Side-chain replacements in a nanobody directed at a phage protein

Target, a phage protein or one domain of it: MSIFEQFRHYLATARLIDGFTVQMVTWIEQKGDGGKAQYMVFQPSGGTGRLDDLSADDNVQVILVSGQNDPQPVIQRAQEILDYVAAHPDDDCLNAVFNLGGMPTPIPTQENRYIIRLLFRCTS

Starting binder, a 116-residue nanobody (VHH): QLQLVESGGGLVQAGGSLRLSCTASGSLPNAGWFRQGPGKEREFVAYILRSGSRTYYADSVKGRFTISRDNAKNTLYLQMNSLKSEDTAVYYCAADNESELVRMVWGKGTRVTVSS

This is the structural model for those sequences.
């Protein structure tokens, strides 16, 4: 099990992924729900891809994508995730987990959704 | 914008192998392969960090497919072994898009057909 799959499991055990369509690596919008689905995407390494910054290889992003015109549930869940990580910096599988960068400003999308990108460092 | 061109698709017998290549117009960031089978949504297949230090696979391909990269050639590879009919799909090369947080840069795709 990779480190970002372990981090997903860590959040799942705390019931922090409930109510979200969970995806790996990138967001792929699904059709047919009237834009109501909200997504949680687990992306390894923060997406920088810089060879001279190998420390980023231990990073995991959690990207929350809101339902259309409905950012409040993802803002609330992002805060709950940050609070949980601060209170529980390890589990049976992860030796350490830290948030990097805190709560960012939500970013609007062309699909009338909002994105919150949370960054963590995880070790096992 | 980074341009991605896939190659290596084709018709192959079940149990056979194919190697897909993806050539980028510039330096490849973290990158991977996705696929879309008939009547299905595009799904994750494999992903590799820019450094090559970590690789990730969908459960359905783990142990059969191997992703790799050659940064000197700006090229991404997917070695597909023990192919099954359910692996029939258009395979897409994809690279992280640091300009748009949740999107990737996509190639046009290469068709793989696995016959019995």

Numbering is sequential along each chain and follows no antibody scheme. The target site includes a largely hydrophobic surface (V25 to I28, I63, I115), a glycine-rich stretch from P44 to R50, and the acidic pair D57 and D58. At the start, binder F34, V102, M104 and W106 lie against the first, Y47, L49 and Y56 meet the second, and S53 and R54 make polar contacts with the third.

All structures and outcomes here are computed, and none reflects a measured affinity. Each design is made from, and compared with, the best one so far, called the incumbent.

1. D96→R + M104→I is predicted to be severely damaging. Binder M104 rests on target V25 and T26, whereas the shorter, branched isoleucine reaches only T26. Position 96 only grazes the target with either residue, so contacts say little about the charge reversal and do not readily explain so large a loss. The starting design remains the incumbent.

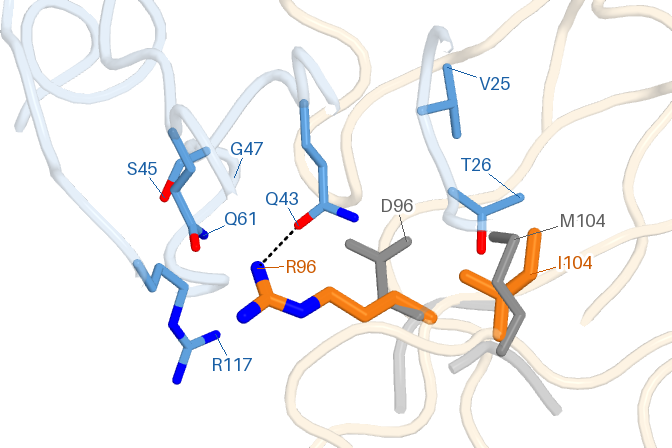
D96→R + M104→I near target V25, T26, Q43 and G47, with old side chains gray, new ones orange and target residues blue. Each close-up shows one of several predicted models, with close polar atoms joined by dashes; the discussion ignores those that don't recur across predictions.

2. R54→Y + L101→Y underperforms in silico and is discarded. Binder R54 forms a salt bridge with target D58 and a hydrogen bond to the D57 backbone, which tyrosine exchanges for packing against target F4. At 101, tyrosine keeps target R117 but trades I107 for T48. Removing a cation from an acidic patch is a plausible cause.

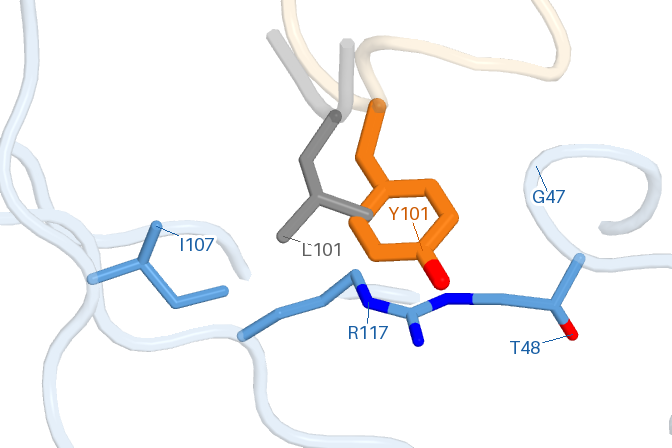
L101→Y beside target T48, I107 and R117.

3. E98→Y + R103→T is computed to be unfavorable and is not kept. Threonine cannot reproduce the salt bridge from binder R103 to target E111, and Y98 only brushes target T48, against which glutamate packs. Binder L49 and S53 also lose target D57, so the cost may extend beyond the replaced positions.

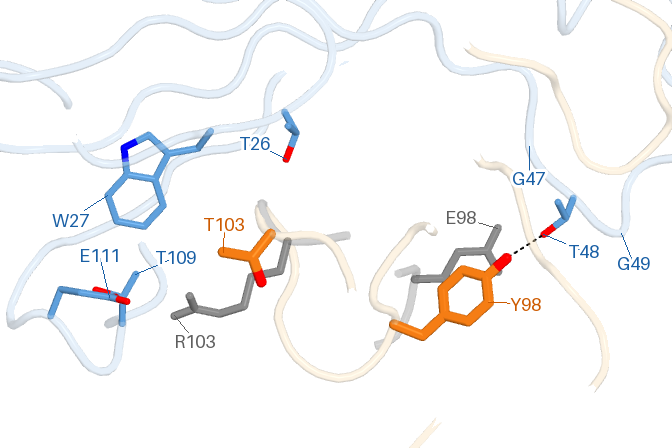
E98→Y + R103→T with target T26, W27, T48 and E111.

4. N30→D + V102→F is superior by the score and becomes the incumbent. Binder 30 goes from glancing contacts to a hydrogen bond with the target G47 backbone. F102 keeps target W27 and I115 and adds T109, although this model lacks valine's I63 contact and backbone bond to T26. The larger ring may fill the hydrophobic surface better, but either replacement could supply the gain.

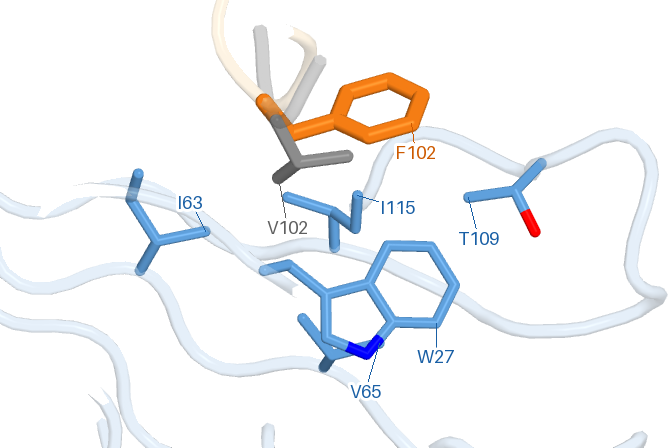
V102→F among target W27, I63, T109 and I115.

5. L49→Y + F102→G is far inferior by the score and is rejected. G102 makes backbone hydrogen bonds to target T26 and W27 but has no side chain to cover W27, T109 and I115. Y49 keeps target P44 while trading S45 and D57 for G46, and binder S51 and S53 lose their bonds to D57. Both regions probably contribute.

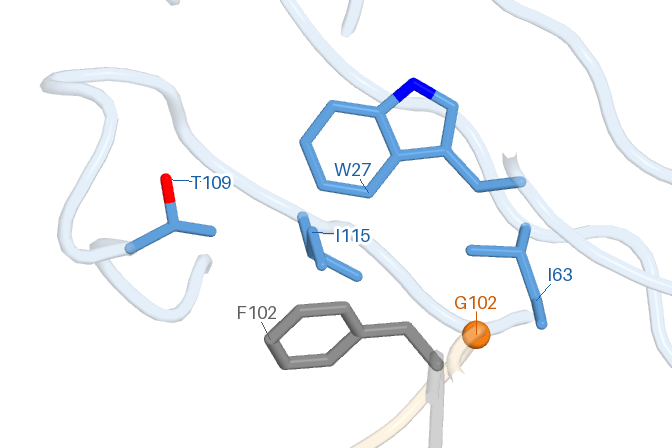
F102→G with target W27, I63, T109 and I115.

6. D30→L + Y56→M is computed to be strongly unfavorable, and the incumbent stands. L30 touches target P44, but its side chain cannot hydrogen-bond to the G47 backbone as aspartate does. Binder Y56 spans target S2, F4 and P44, while methionine keeps only F4 and adds M24. The new hydrophobic contacts apparently do not compensate for a polar anchor and a broad ring.

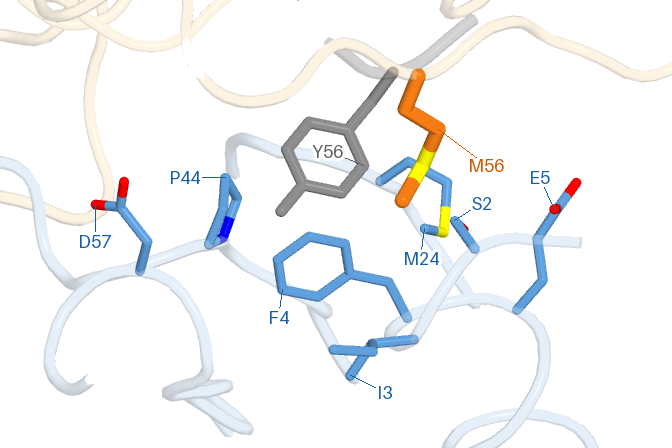
Y56→M near target S2, F4, M24 and P44.

7. R50→Y + D96→I is predicted to be advantageous, and both are carried forward. Binder R50 has no persistent contact in the incumbent, whereas tyrosine lies against target G49, where the absence of a side chain leaves room for a ring. Position 96 only skims target Q43 before and after. Removing a poorly paired charge there may help, though the contacts do not establish this.

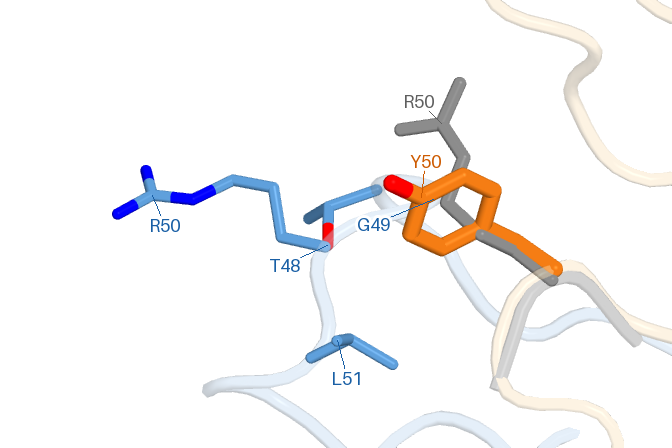
R50→Y beside target T48, G49, R50 and L51.

8. Y50→R + E98→Y is predicted to be tolerated, without displacing the incumbent. Binder R50 replaces ring packing on target G49 with a hydrogen bond to its backbone and contact with target L51. Y98 settles against target G47, where E98 only brushes T48. Position 50 seems able to engage this loop in more than one way.

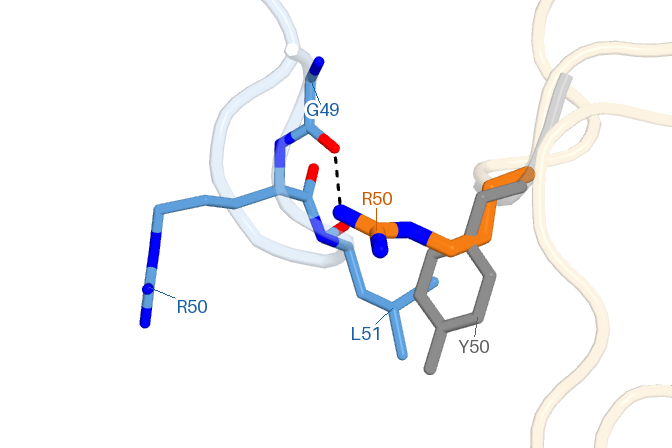
Y50→R with target G49, R50 and L51.

9. I96→D + F102→I is inferior by the score and is dropped. I102 retains packing on target W27, I63 and I115, but loses the T109 contact and W27 backbone bond that F102 makes in this incumbent. D96 gains a hydrogen bond to target Q43 as binder L101 loses its own. Reduced coverage at 102 and the restored charge at 96 are both possible causes.

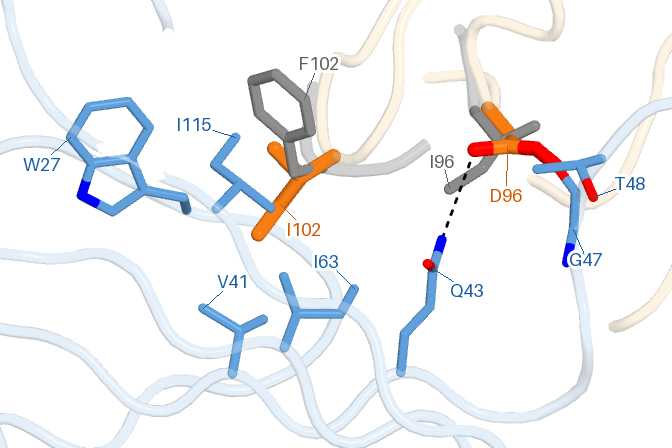
I96→D + F102→I among target W27, Q43, I63 and I115.

10. D30→K + L49→V underperforms in silico, and neither is retained. Lysine still hydrogen-bonds to the target backbone, at G47 instead of G46. Valine loses leucine's hold on target P44, S45 and D57, and binder S51 and S53 no longer bond to D57. Leucine's extra reach may help seat the neighboring binder loop.

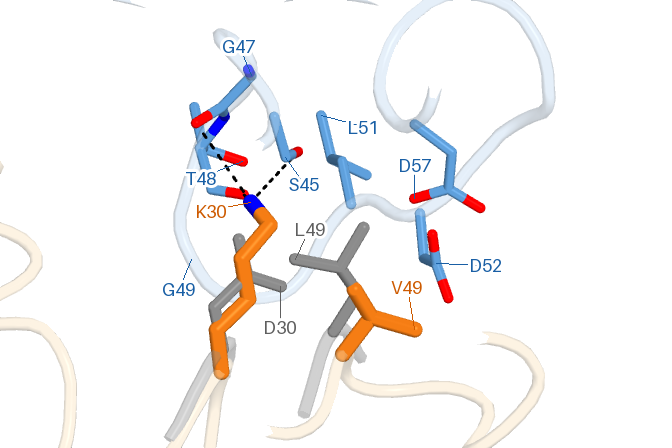
D30→K + L49→V near target S45, G47 and D57.

11. Y50→R + S53→G is computed to be neutral, leaving the incumbent in place. Binder 50 moves its contact from target G49 to L51. Glycine gives up the serine hydrogen bond to target D57, while binder R54 gains packing on that residue. The serine bond therefore appears dispensable in this setting.

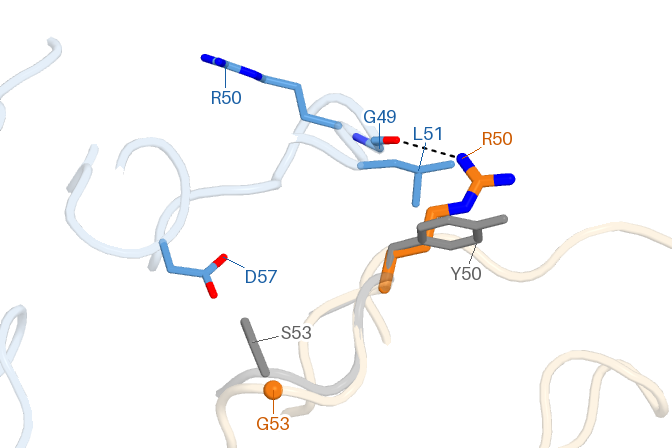
Y50→R + S53→G with target G49, L51 and D57.

12. D30→N + S51→R outperforms the incumbent in silico and succeeds it. Where D30 bonds to the target G46 backbone, the restored asparagine bonds to that of G47, pairs backbones with T48 and packs against it. Nearby, binder P29 gains target T48 and binder S27 makes a backbone bond to target R50. R51 trades serine's bond to target D57 for packing on L54. Closer pairing along the loop may explain the gain, as may added positive charge near an acidic patch.

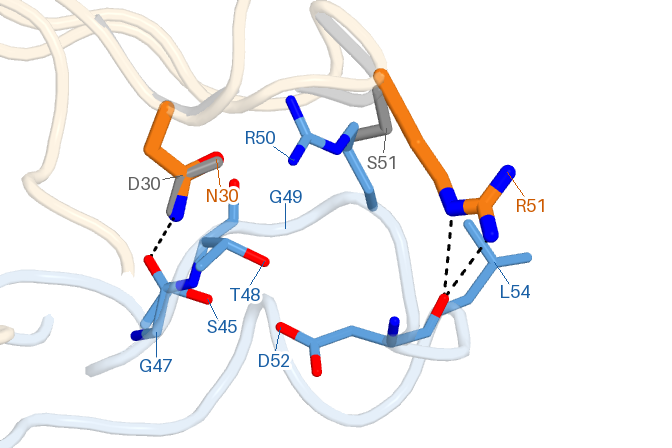
D30→N + S51→R beside target G47, T48, R50 and L54.

13. S27→D + Y47→S is predicted to be severely damaging and is discarded. In the incumbent, binder S27 makes a backbone bond to target R50, and binder Y47 bridges target V25 and P44. The variant cannot be placed reliably on the target, so its contacts are unknown. Loss of the bridging ring is a reasonable but unproven explanation.

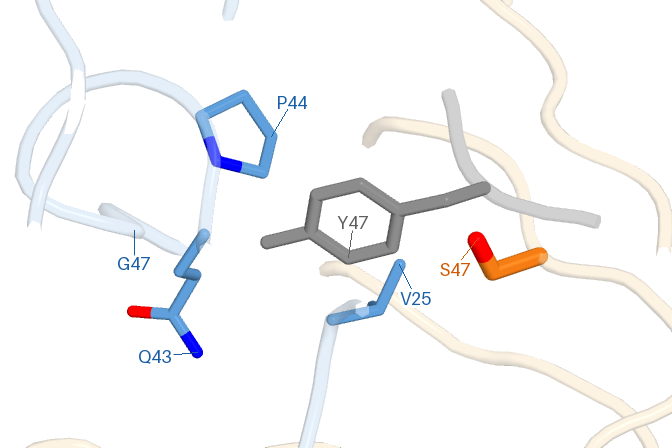
Y47→S with target V25, Q43 and P44.

14. L49→Y + F102→P underperforms by a wide margin in silico and is not adopted. Proline keeps much of the packing at 102 but loses target T109 and, lacking an amide hydrogen, the backbone bond with W27. Y49 trades target S45 for P44 and bonds to the D57 backbone, yet binder S27 and N30 lose their hydrogen bonds to the target loop. Tyrosine may be too bulky here.

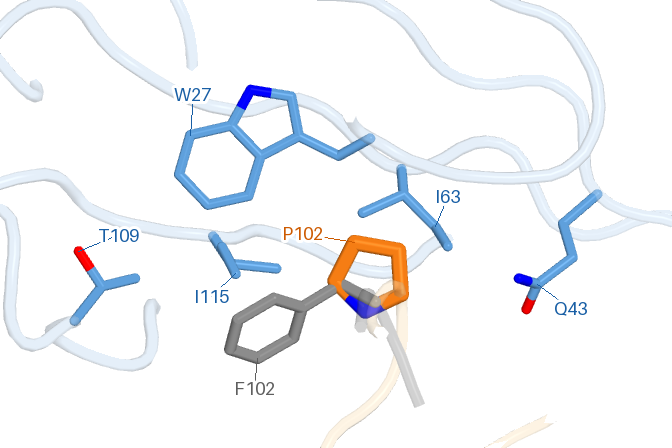
F102→P among target W27, I63, T109 and I115.

15. Y50→R + F102→G is computed to be strongly unfavorable, so the incumbent stays. Glycine preserves the backbone bonds to target T26 and W27 but forfeits all the ring's packing. Binder 50 shifts from target G49 and R50 to L51, and binder E98 loses its salt bridge to target R50. Because Y50→R is tolerated in designs 8 and 11, the missing phenyl ring is the likelier cause.

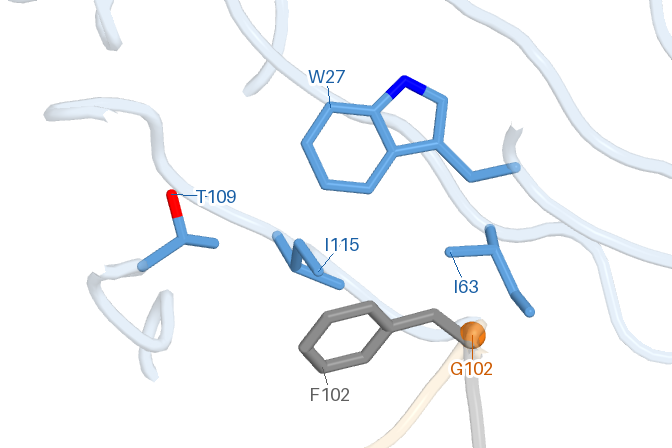
F102→G beside target W27, I63, T109 and I115.

16. Y50→F + I96→V is about equal by the score and is not carried forward. Phenylalanine covers target G49 and R50 as tyrosine does, suggesting that the hydroxyl adds little. Valine only grazes target T48, against which I96 now packs, so that contact does not appear essential.

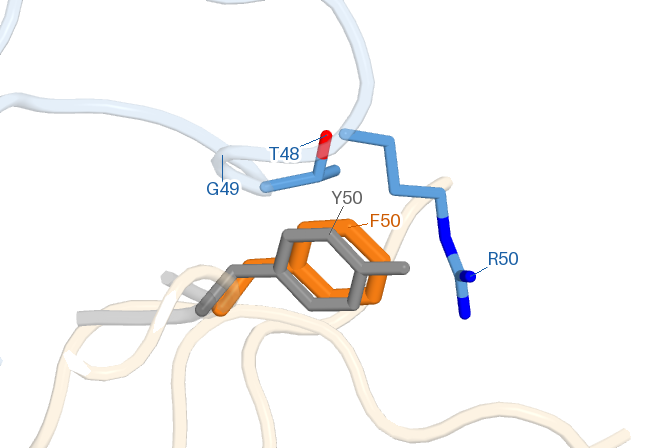
Y50→F near target T48, G49 and R50.

17. S27→G + L49→P is predicted to be damaging and is rejected. G27 loses the backbone bond to target R50, and P49 loses leucine's contacts with target S45 and D57. Binder P29 and N30 also release target T48. Glycine's flexibility and proline's restricted backbone could each disturb the fit along this loop.

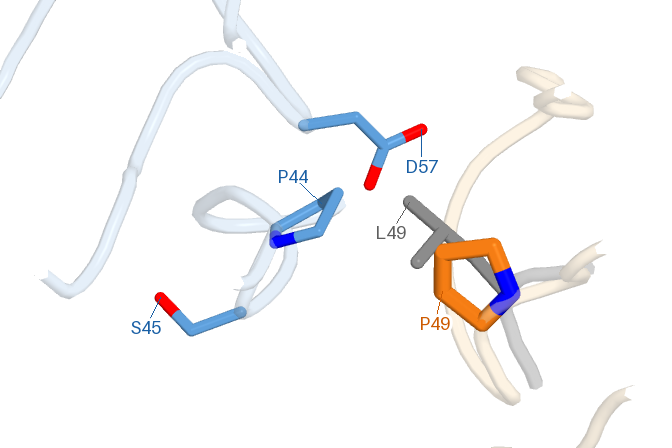
L49→P with target P44, S45 and D57.

18. Y47→V + S53→H is far inferior by the score and is set aside. V47 keeps target V25 but not P44, and H53 loses the bond to target D57. The nanobody shifts on the target, and binder S27 and N30 lose their hydrogen bonds. Since design 11 tolerates losing the serine bond, the smaller residue at 47 or histidine's bulk is more probably responsible.

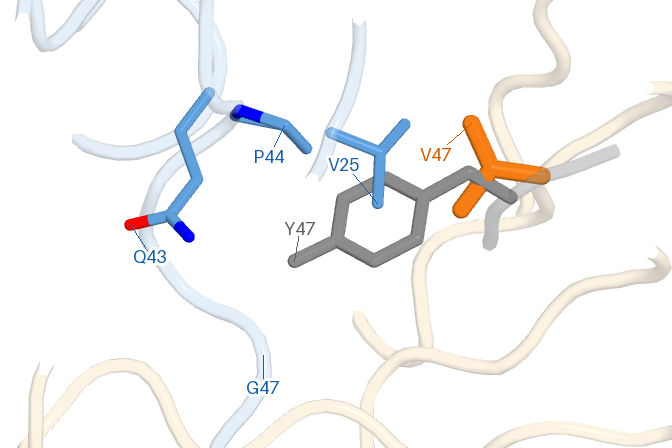
Y47→V beside target V25, Q43 and P44.

Design 12 is the best overall, far superior to the start by the score and with a confidently predicted interface. It carries R50→Y + S51→R + D96→I + V102→F, with position 30 back at its original asparagine.

Final sequence: QLQLVESGGGLVQAGGSLRLSCTASGSLPNAGWFRQGPGKEREFVAYILYRGSRTYYADSVKGRFTISRDNAKNTLYLQMNSLKSEDTAVYYCAAINESELFRMVWGKGTRVTVSS

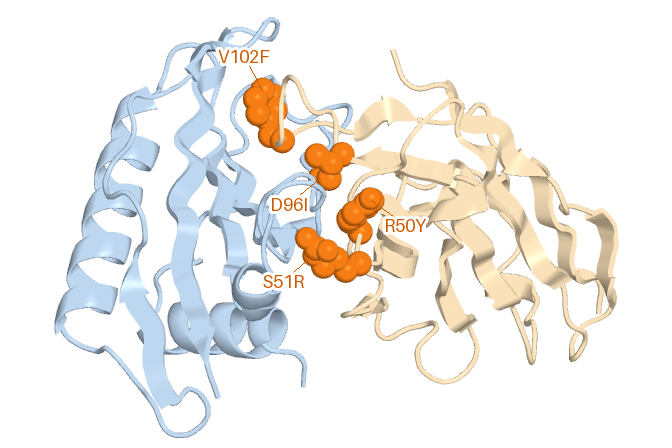
The final complex, with the target pale blue, the binder pale orange and side chains that differ from the start as orange spheres.

The predictions favor a binder that covers the target's hydrophobic surface while hydrogen-bonding along its glycine-rich loop. Because replacements come in pairs, each positional preference is an inference. The best supported is phenylalanine at binder 102, against target W27, I63, T109 and I115, where backbone bonds alone appear insufficient. Tyrosine at 47 bridges target V25 and P44, and leucine at 49 fits against target S45 and D57. Binder Y56 and M104 probably add useful packing.

Among polar contacts, the predictions favor asparagine at binder 30 against target G47 and T48, and arginines at 54 and 103 paired with target D58 and E111. Arginine at 51 and an aliphatic residue at 96 accompany gains, while 50 accepts tyrosine, phenylalanine or arginine, and 53 accepts glycine. They disfavor designs that shrink 47, put glycine, proline or isoleucine at 102, exchange L49 for tyrosine, valine or proline, or remove the salt-bridging arginines.